Target, the bacterial ribonuclease VapC: MMATWLVDTNVWLALLEERHAFHRTTVAWWNALHMDDRVLFCRSTQQSFLRLRTTDALTMAYGLEPDTNATAWQAYQTLRKDERIELVDEPVTLEAEWKALAAVGMASPKLWMDAYLAAFAIAGSFRLVTIDKAFKQFKRLNLLLLQ

Starting design, a 90-residue minibinder: DEEKEREKERLRELLIRIRRLREEIEELEEKPKDGKITEEIEDLAKELQYVIMEIFEYEMADEFDDDMIDEQFRRLRRIRREIEELRRRQ

The two are predicted to dock like this:
Amino acid sequence: MMATWLVDTNVWLALLEERHAFHRTTVAWWNALHMDDRVLFCRSTQQSFLRLRTTDALTMAYGLEPDTNATAWQAYQTLRKDERIELVDEPVTLEAEWKALAAVGMASPKLWMDAYLAAFAIAGSFRLVTIDKAFKQFKRLNLLLLQ
Amino acid sequence: DEEKEREKERLRELLIRIRRLREEIEELEEKPKDGKITEEIEDLAKELQYVIMEIFEYEMADEFDDDMIDEQFRRLRRIRREIEELRRRQ
């Protein structure tokens, strides 16, 4: 049975970094995928992936040198060699879903970012895979939380 | 300007402590141990990973402030205490 996965940036990073505490759990998820599954980047997660691989924070935490921009792009391209991995555009109903999740009566720049990805998955009828427990707050979200 | 430079220096200190704690957890992982201690070490590694992820999310949202940084330092102190407890039990 085919599933379409929207993959949060933290899962992409966990897949590629053996020192990541969730690496083994993420690899287990990856190895359990069916040949007909689709595994999605969106522009937001593509950008986040490239930015985080080139930031001091990631490399300082693991004792590594940061990627150059060219090296980060090569890592992205290596992932894209798997035919199941695609970059997809925003679903047409994204804005309405995003407003419903995040246009609340409090100020939270972080909520705008989390709700964007949740709205993307809801609007596209994708399953979101993430390590971030904050996504549990979105009740309509089809969520796989890696533990 | 000077406030922003202080915040960057505090963030740098936080990241250095995270690296050191990760190395200490790796040392614990290398020792022979029973399954319960193994699980507790894995939970510490995951807790430290959540600190790293929260730093990334705040950095990308440009929301860093002293309260957020203070909270992460408190989390790291808890992790250090747990490491010291586990060292005594191994």

The binder's first helix lies against target Ala57 and Met60 through Gly63. Its second helix runs past target His20, Phe22 and Tyr62, nonpolar Leu52 and Leu58, and charged Arg51, Lys110, Asp114 and Asp132. Below, residues belong to the binder unless marked as the target's.

All structures and outcomes here are computed predictions, untested by experiment. Each mutant is made from and compared with the reference, the best design so far.

What do Phe56Leu, Met60Ile and Glu63Lys do to the starting design?

Prediction: They are tolerated, with no clear gain, so the start remains the reference. Leu56 keeps the ring's contacts with target Leu52, Ala57 and Leu58, suggesting that a smaller nonpolar group suffices. Ile60 holds target Arg51 and Leu52 but loses Ser48. Lys63 gives up a hydrogen bond to the target's Lys110 backbone, while Glu59 gains one to target Thr55.

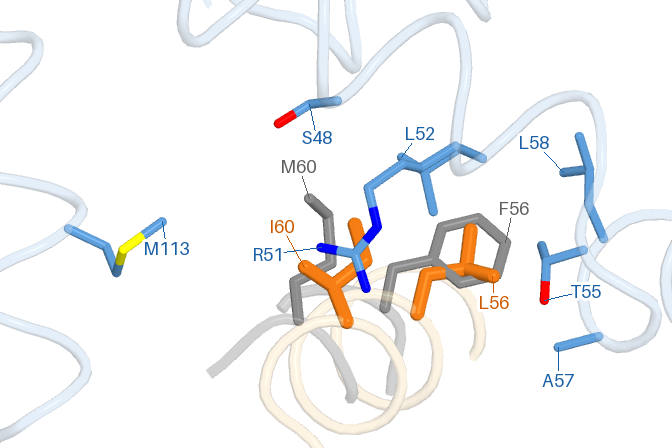
Phe56Leu and Met60Ile near target Arg51, Leu52 and Leu58, with old side chains gray, new ones orange and target residues blue. Here and below, any dashes link polar atoms that lie close in one sampled model; only those that persist from model to model count as bonds in the text.

How does a mutant with Arg22Ile, Met60Glu and Ala61Leu fare?

Prediction: The effect is positive, and this becomes the reference. Ile22 still touches target Tyr62; it sacrifices backbone hydrogen bonds but removes a positive charge beside target Arg19, which now pairs with binder Glu26. Glu60 forms a salt bridge with target Arg51 and a hydrogen bond with target Ser48. Leu61 reaches target Pro109, Lys110 and Met113, where alanine hardly made contact. Any of the three mutations could contribute.

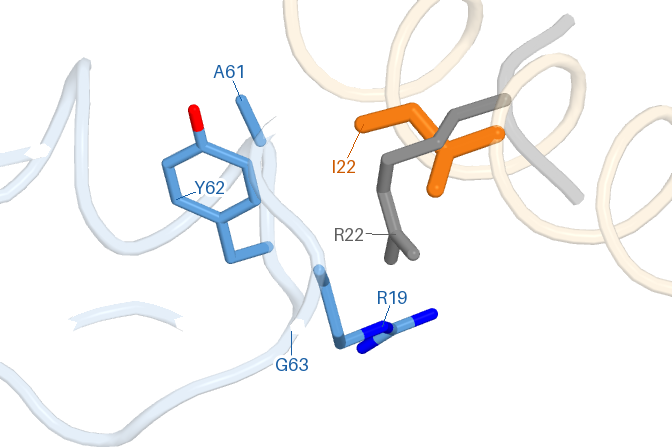
Arg22Ile beside target Arg19 and Tyr62.

What follows from Glu23Phe, Glu26Trp, Met53Trp and Glu57Tyr?

Prediction: Modelled binding is greatly reduced. Trp26 and Tyr57 still touch target Arg19 and Lys110 respectively, but both salt bridges are gone, and Phe23 finds no steady partner. New hydrogen bonds, from Trp53 to target Asp132 and from Tyr57 to target Asp114, apparently cannot offset the lost charge pairs or added bulk.

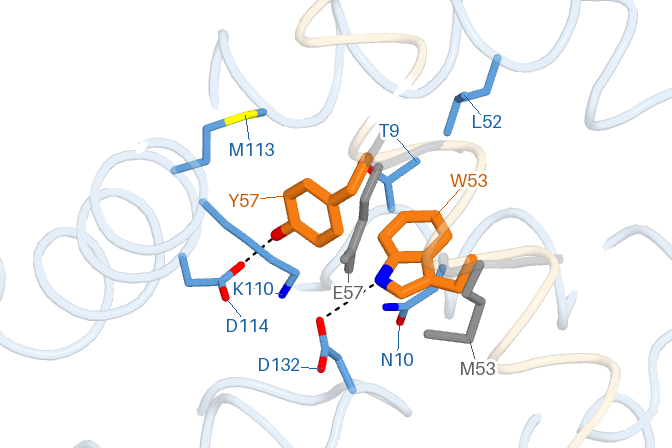
Met53Trp and Glu57Tyr among target Asn10, Lys110, Asp114 and Asp132.

Do Ile16Gln, Gln49Ile, Phe56Ile and Glu57Ile change anything?

Prediction: Computed binding is essentially unchanged. Gln16 leaves target Met60, Ile49 loses hydrogen bonds to target His20, Ala21 and Tyr62, and Ile57 cannot form a salt bridge with target Lys110. Both isoleucines retain packing, however, and Ile56 adds target Ala57, so nonpolar contact may compensate.

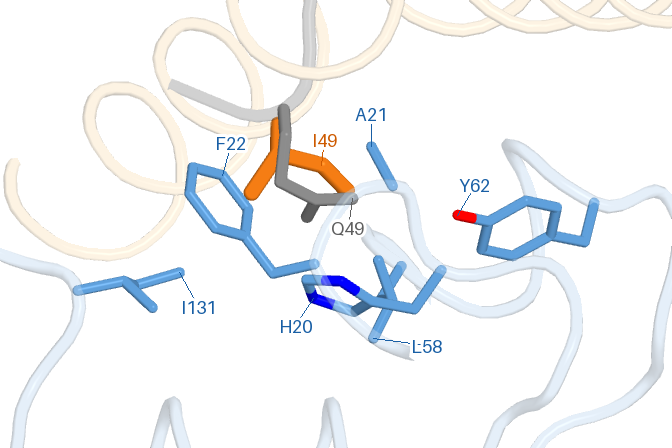
Gln49Ile beside target His20, Ala21, Phe22 and Tyr62.

What about Phe56Ile, Glu59His and Leu61Phe?

Prediction: The effect is neutral. Ile56 stays against target Leu52 and adds Leu58, while Phe61 covers the same target residues as leucine did. Both positions seem to accept different nonpolar shapes. His59 loses the hydrogen bond to target Thr55 without an evident net cost.

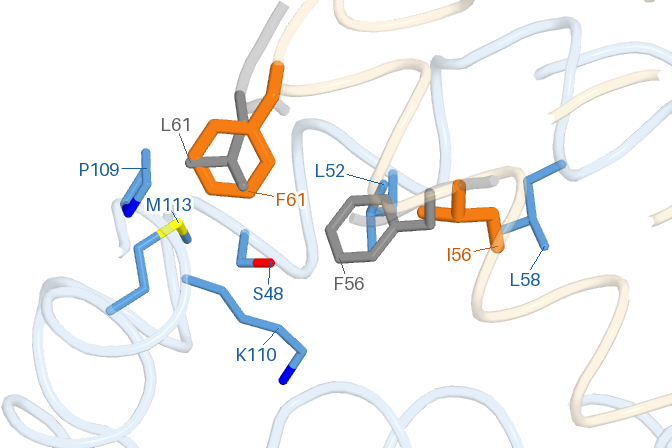
Leu61Phe and Phe56Ile with target Leu52, Leu58, Pro109 and Met113.

How do Arg19His, Ala45Pro and Glu59Leu compare with the reference?

Prediction: Together they are damaging. His19 gains a hydrogen bond to the target's Ala61 backbone but no longer reaches target Gly63. Leu59 cannot hydrogen-bond to target Thr55, and Glu60 loses its salt bridge. Pro45 rests against target Ala21, but proline lacks a backbone amide hydrogen and may strain the second helix.

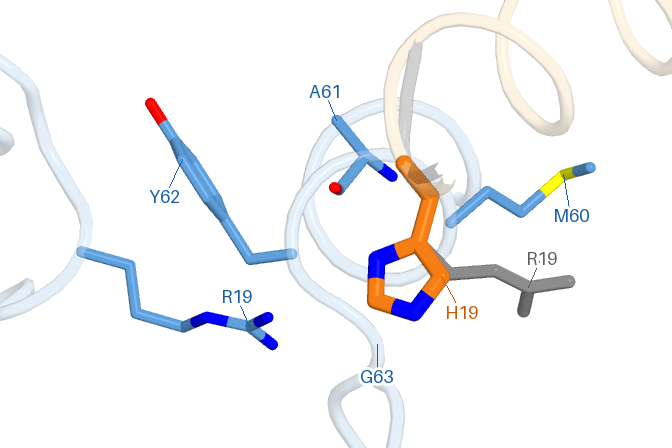
Arg19His near target Ala61, Tyr62 and Gly63.

What happens with Leu15Val, Arg19Tyr and Tyr50Val?

Prediction: The effect is strongly negative. Tyr50 spans target Phe22, Ile131 and Lys133, whereas valine reaches only the first. Val15 and Tyr19 both shift onto target Met60, leaving target Ala57, Ala61 and Gly63. Losing the broad ring at position 50 is a plausible cause, though it is not tested alone.

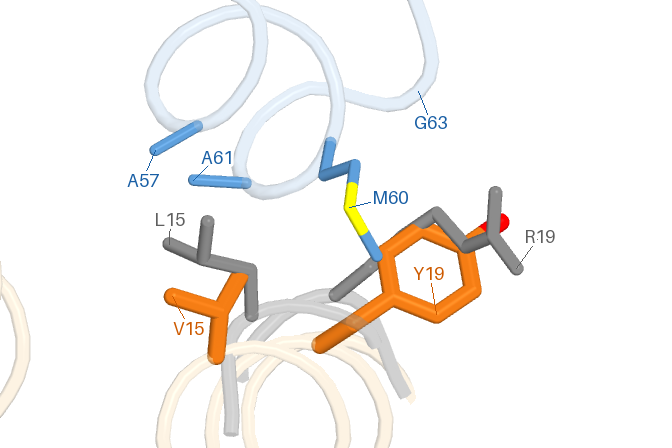
Arg19Tyr and Leu15Val facing target Ala57, Met60, Ala61 and Gly63.

Where do Glu26Trp, Leu61Tyr and Glu63Tyr lead?

Prediction: Expected binding is reduced. Trp26 replaces the salt bridge to target Arg19 with simple packing. Tyr61 keeps only target Met113, and Tyr63 loses touch with target Pro109. The larger rings thus bring no new partners, and the missing charge pair may add to the cost.

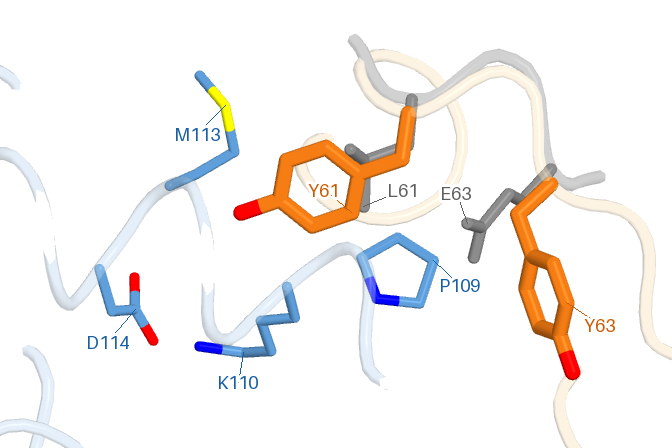
Leu61Tyr and Glu63Tyr near target Pro109, Lys110 and Met113.

What is the effect of Ile18Val, Glu23Lys, Glu57Met and Glu60Leu?

Prediction: It is negative. Met57 and Leu60 trade salt bridges with target Lys110 and Arg51 for packing, and Glu26 also loses its pairing with target Arg19. Neither Val18 nor Lys23 makes lasting contact. The combined loss of charge pairs may matter more than any single one.

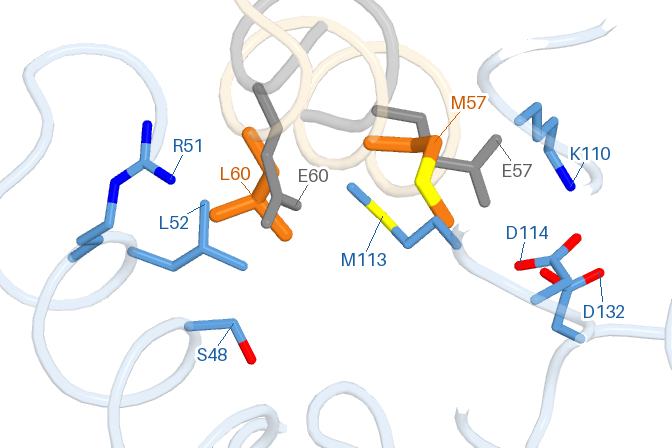
Glu60Leu and Glu57Met with target Arg51, Leu52, Lys110 and Met113.

How does the design respond to Ile52Leu, Tyr58Ala, Glu60Met and Glu82Lys?

Prediction: Computed binding is improved, and all four mutations enter the reference. Binder Leu52 touches target Ala61 as well as Tyr62. The restored Met60 gives up the salt bridge but lies along target Ser48, Arg51 and Leu52, with its backbone hydrogen-bonded to that arginine. Closer nonpolar fit may explain the gain, although positions 58 and 82, without steady target contact before or after, could act indirectly.

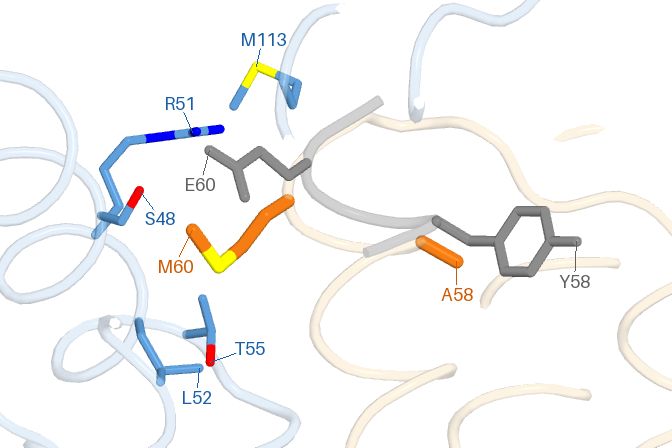
Glu60Met and Tyr58Ala, with target Ser48, Arg51 and Leu52.

What do Leu15Val, Arg19Gln, Pro32Ala and Phe56Leu do to this reference?

Prediction: They leave modelled binding about the same. Val15 keeps target Ala57 and Met60 and adds Ala61. Gln19 loses target Tyr62 and Gly63 but removes a like charge near target Arg19, perhaps an even trade. Leu56 loses only target Leu13, and position 32 stays off the interface.

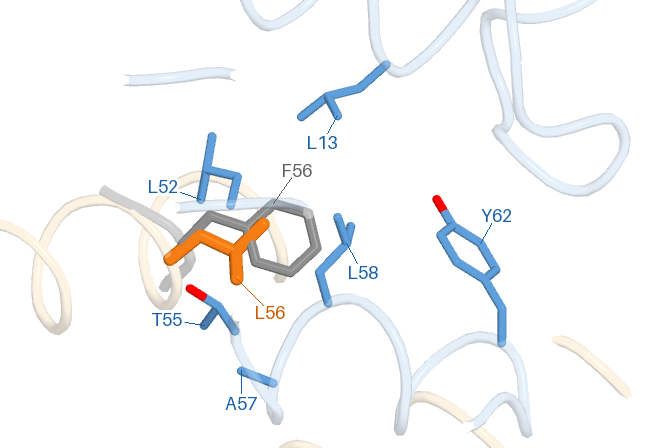
Phe56Leu among target Leu13, Leu52, Ala57 and Leu58.

And if Arg19Gln comes with Arg12Lys, Glu59Ile and Asp67Arg?

Prediction: This set is tolerated but brings no advantage. Gln19 makes the same trade as before, and Lys12 touches target Met60 as arginine did. Ile59 drops a hydrogen bond to the target's Ala57 backbone, while Tyr50 gains packing against target Ile131. Position 67 has no stable partner either way.

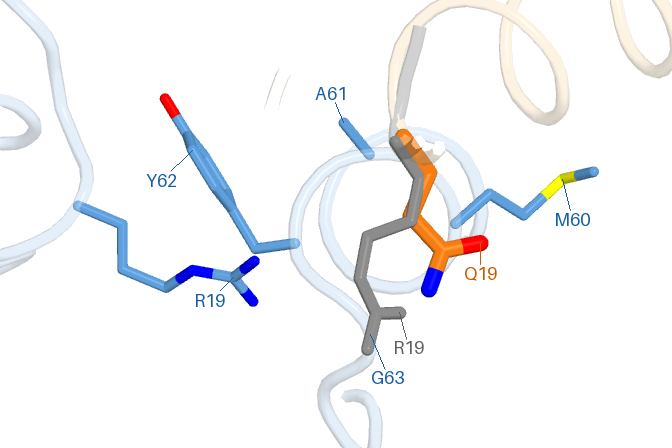
Arg19Gln near target Arg19, Ala61, Tyr62 and Gly63.

Do Leu15Val, Leu48Asn and Ile69Leu make a difference?

Prediction: Expected binding is effectively unchanged. Val15 again sits against target Ala57, Met60 and Ala61, and positions 48 and 69 do not engage the target. Valine's acceptance here suggests that the earlier large loss involving Leu15Val owes more to Arg19Tyr or Tyr50Val, although the reference differs.

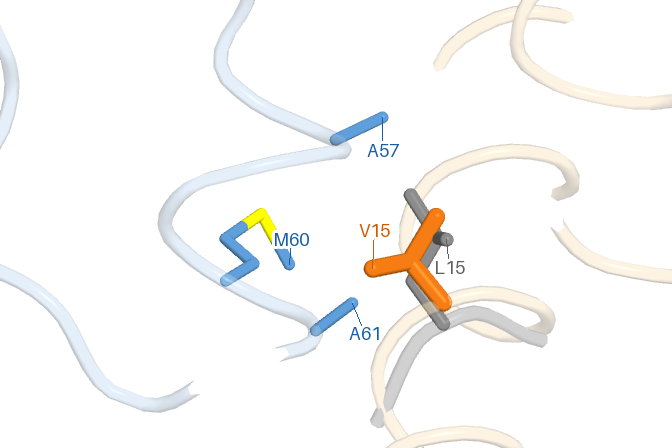
Leu15Val facing target Ala57, Met60 and Ala61.

What comes of Leu15Tyr, Ile16Leu and Ala45Leu?

Prediction: The combination is severely damaging. The mutated positions keep their partners, so their own contacts do not explain it. Elsewhere, Ile22 and Leu52 both lose target Tyr62, and Phe56 loses target Leu13. Extra bulk at position 15 or 45 may nudge the helices out of place.

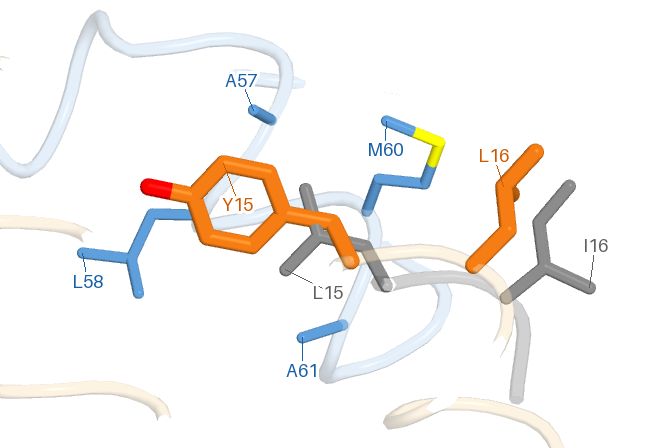
Leu15Tyr and Ile16Leu beside target Ala57 and Met60.

How do Leu15Met, Lys46Tyr and Phe56Leu fare together?

Prediction: Modelled binding is reduced. Met15 keeps leucine's partners, and Tyr46 adds target Ala21 and Gln147 to its contact with target Phe22. Ile16 loses target Met60 and Leu56 loses target Leu13. Since Phe56Leu is tolerated in other mutants, position 15 or 46 seems the likelier cause.

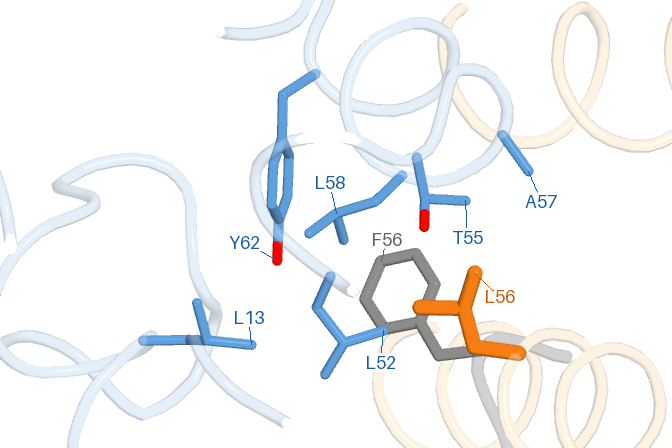
Phe56Leu with target Leu13, Leu52, Ala57 and Leu58.

What if Leu15Met is combined with Glu23Arg, Lys46Glu and Glu63Tyr?

Prediction: There is a large negative effect. Met15 adds target Ala61, Glu46 still touches target Phe22, and Tyr63 still touches target Pro109. However, Arg23 has no steady partner, Ile16 loses target Met60, and Leu52 loses target Tyr62. These modest shifts explain little; the two charge reversals may also matter.

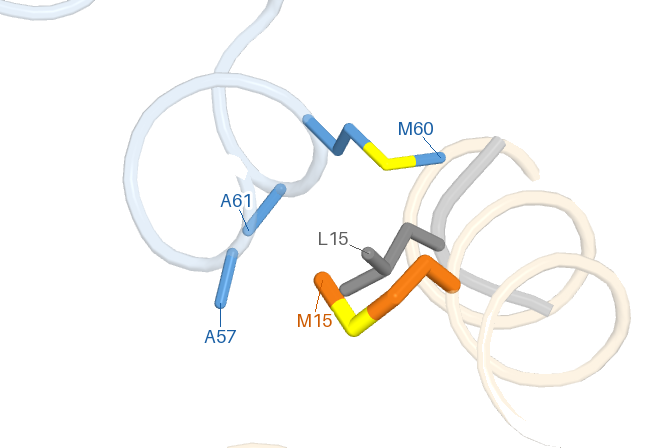
Leu15Met near target Ala57, Met60 and Ala61.

What results from Leu15Arg, Leu52Met and Glu57Tyr?

Prediction: Computed binding falls sharply. The binder cannot be placed reliably, so its new contacts are unknown. In the reference, Leu15 meets nonpolar target Ala57 and Met60, Leu52 meets target Ala61 and Tyr62, and Glu57 pairs with target Lys110. Adding a charge at position 15 and removing one at 57 could both be costly.

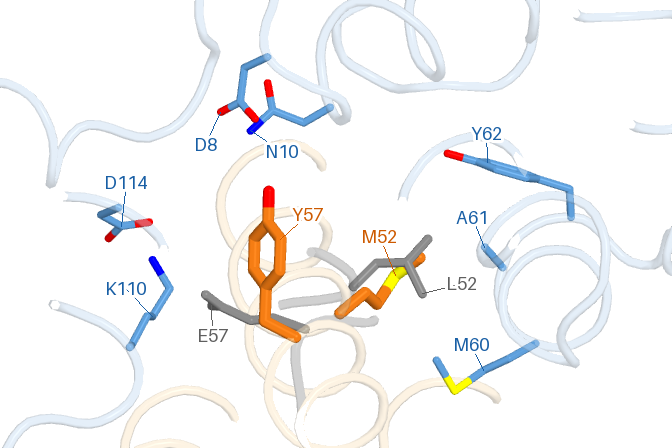
Glu57Tyr and Leu52Met, with target Ala61, Tyr62, Lys110 and Asp114.

How does a mutant with Leu15Met, Lys46Ile and Leu52Gln compare?

Prediction: These mutations are highly damaging. No dependable bound arrangement emerges, leaving only the old contacts to reason from. Gln52 would put a polar amide where leucine meets target Ala61 and Tyr62, and Ile46 would set a shorter, branched chain against target Phe22. Every mutant with Met15 also alters Lys46, so their effects cannot be separated.

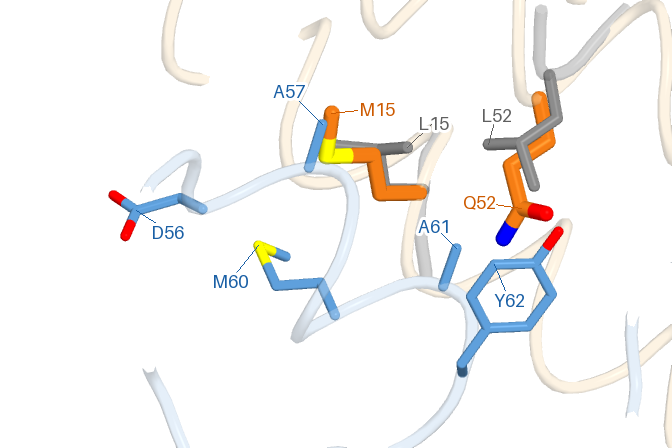
Leu15Met and Leu52Gln laid onto the reference pose, near target Ala57, Met60, Ala61 and Tyr62.

The best design carries Arg22Ile, Ile52Leu, Tyr58Ala, Ala61Leu and Glu82Lys, with position 60 back at methionine. Its predicted binding is greatly improved over the start, and its interface is modelled with confidence.

Best design: DEEKEREKERLRELLIRIRRLIEEIEELEEKPKDGKITEEIEDLAKELQYVLMEIFEAEMLDEFDDDMIDEQFRRLRRIRRKIEELRRRQ

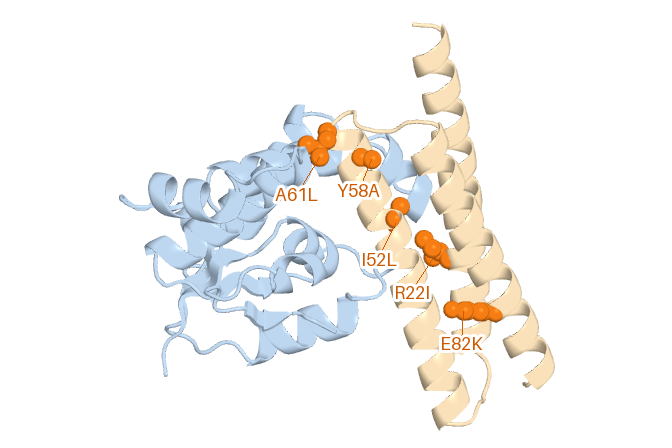
The whole final complex, with the target pale blue, the binder pale orange and side chains that differ from the start as orange spheres.

Because the mutations come in groups, preferences at single positions are inferences. The predictions favor a nonpolar center on the second helix: Leu52 against target Ala61 and Tyr62, Met53 against target Asn10 and Ile131, phenylalanine or leucine at 56 against target Leu52 and Leu58, Met60 along target Arg51, and leucine or phenylalanine at 61 against target Met113. On the first helix, they favor leucine or valine at 15 and an uncharged Ile22 beside target Tyr62.

Around that center, they favor Glu26 and Glu57 opposite target Arg19 and Lys110, with Lys46, Gln49 and the broad Tyr50 ring around target Phe22, though one mutant tolerates isoleucine at both 49 and 57. They argue against aromatic replacements for those glutamates, longer or bulkier residues at 15, a polar residue at 52, a small one at 50, and proline within the second helix.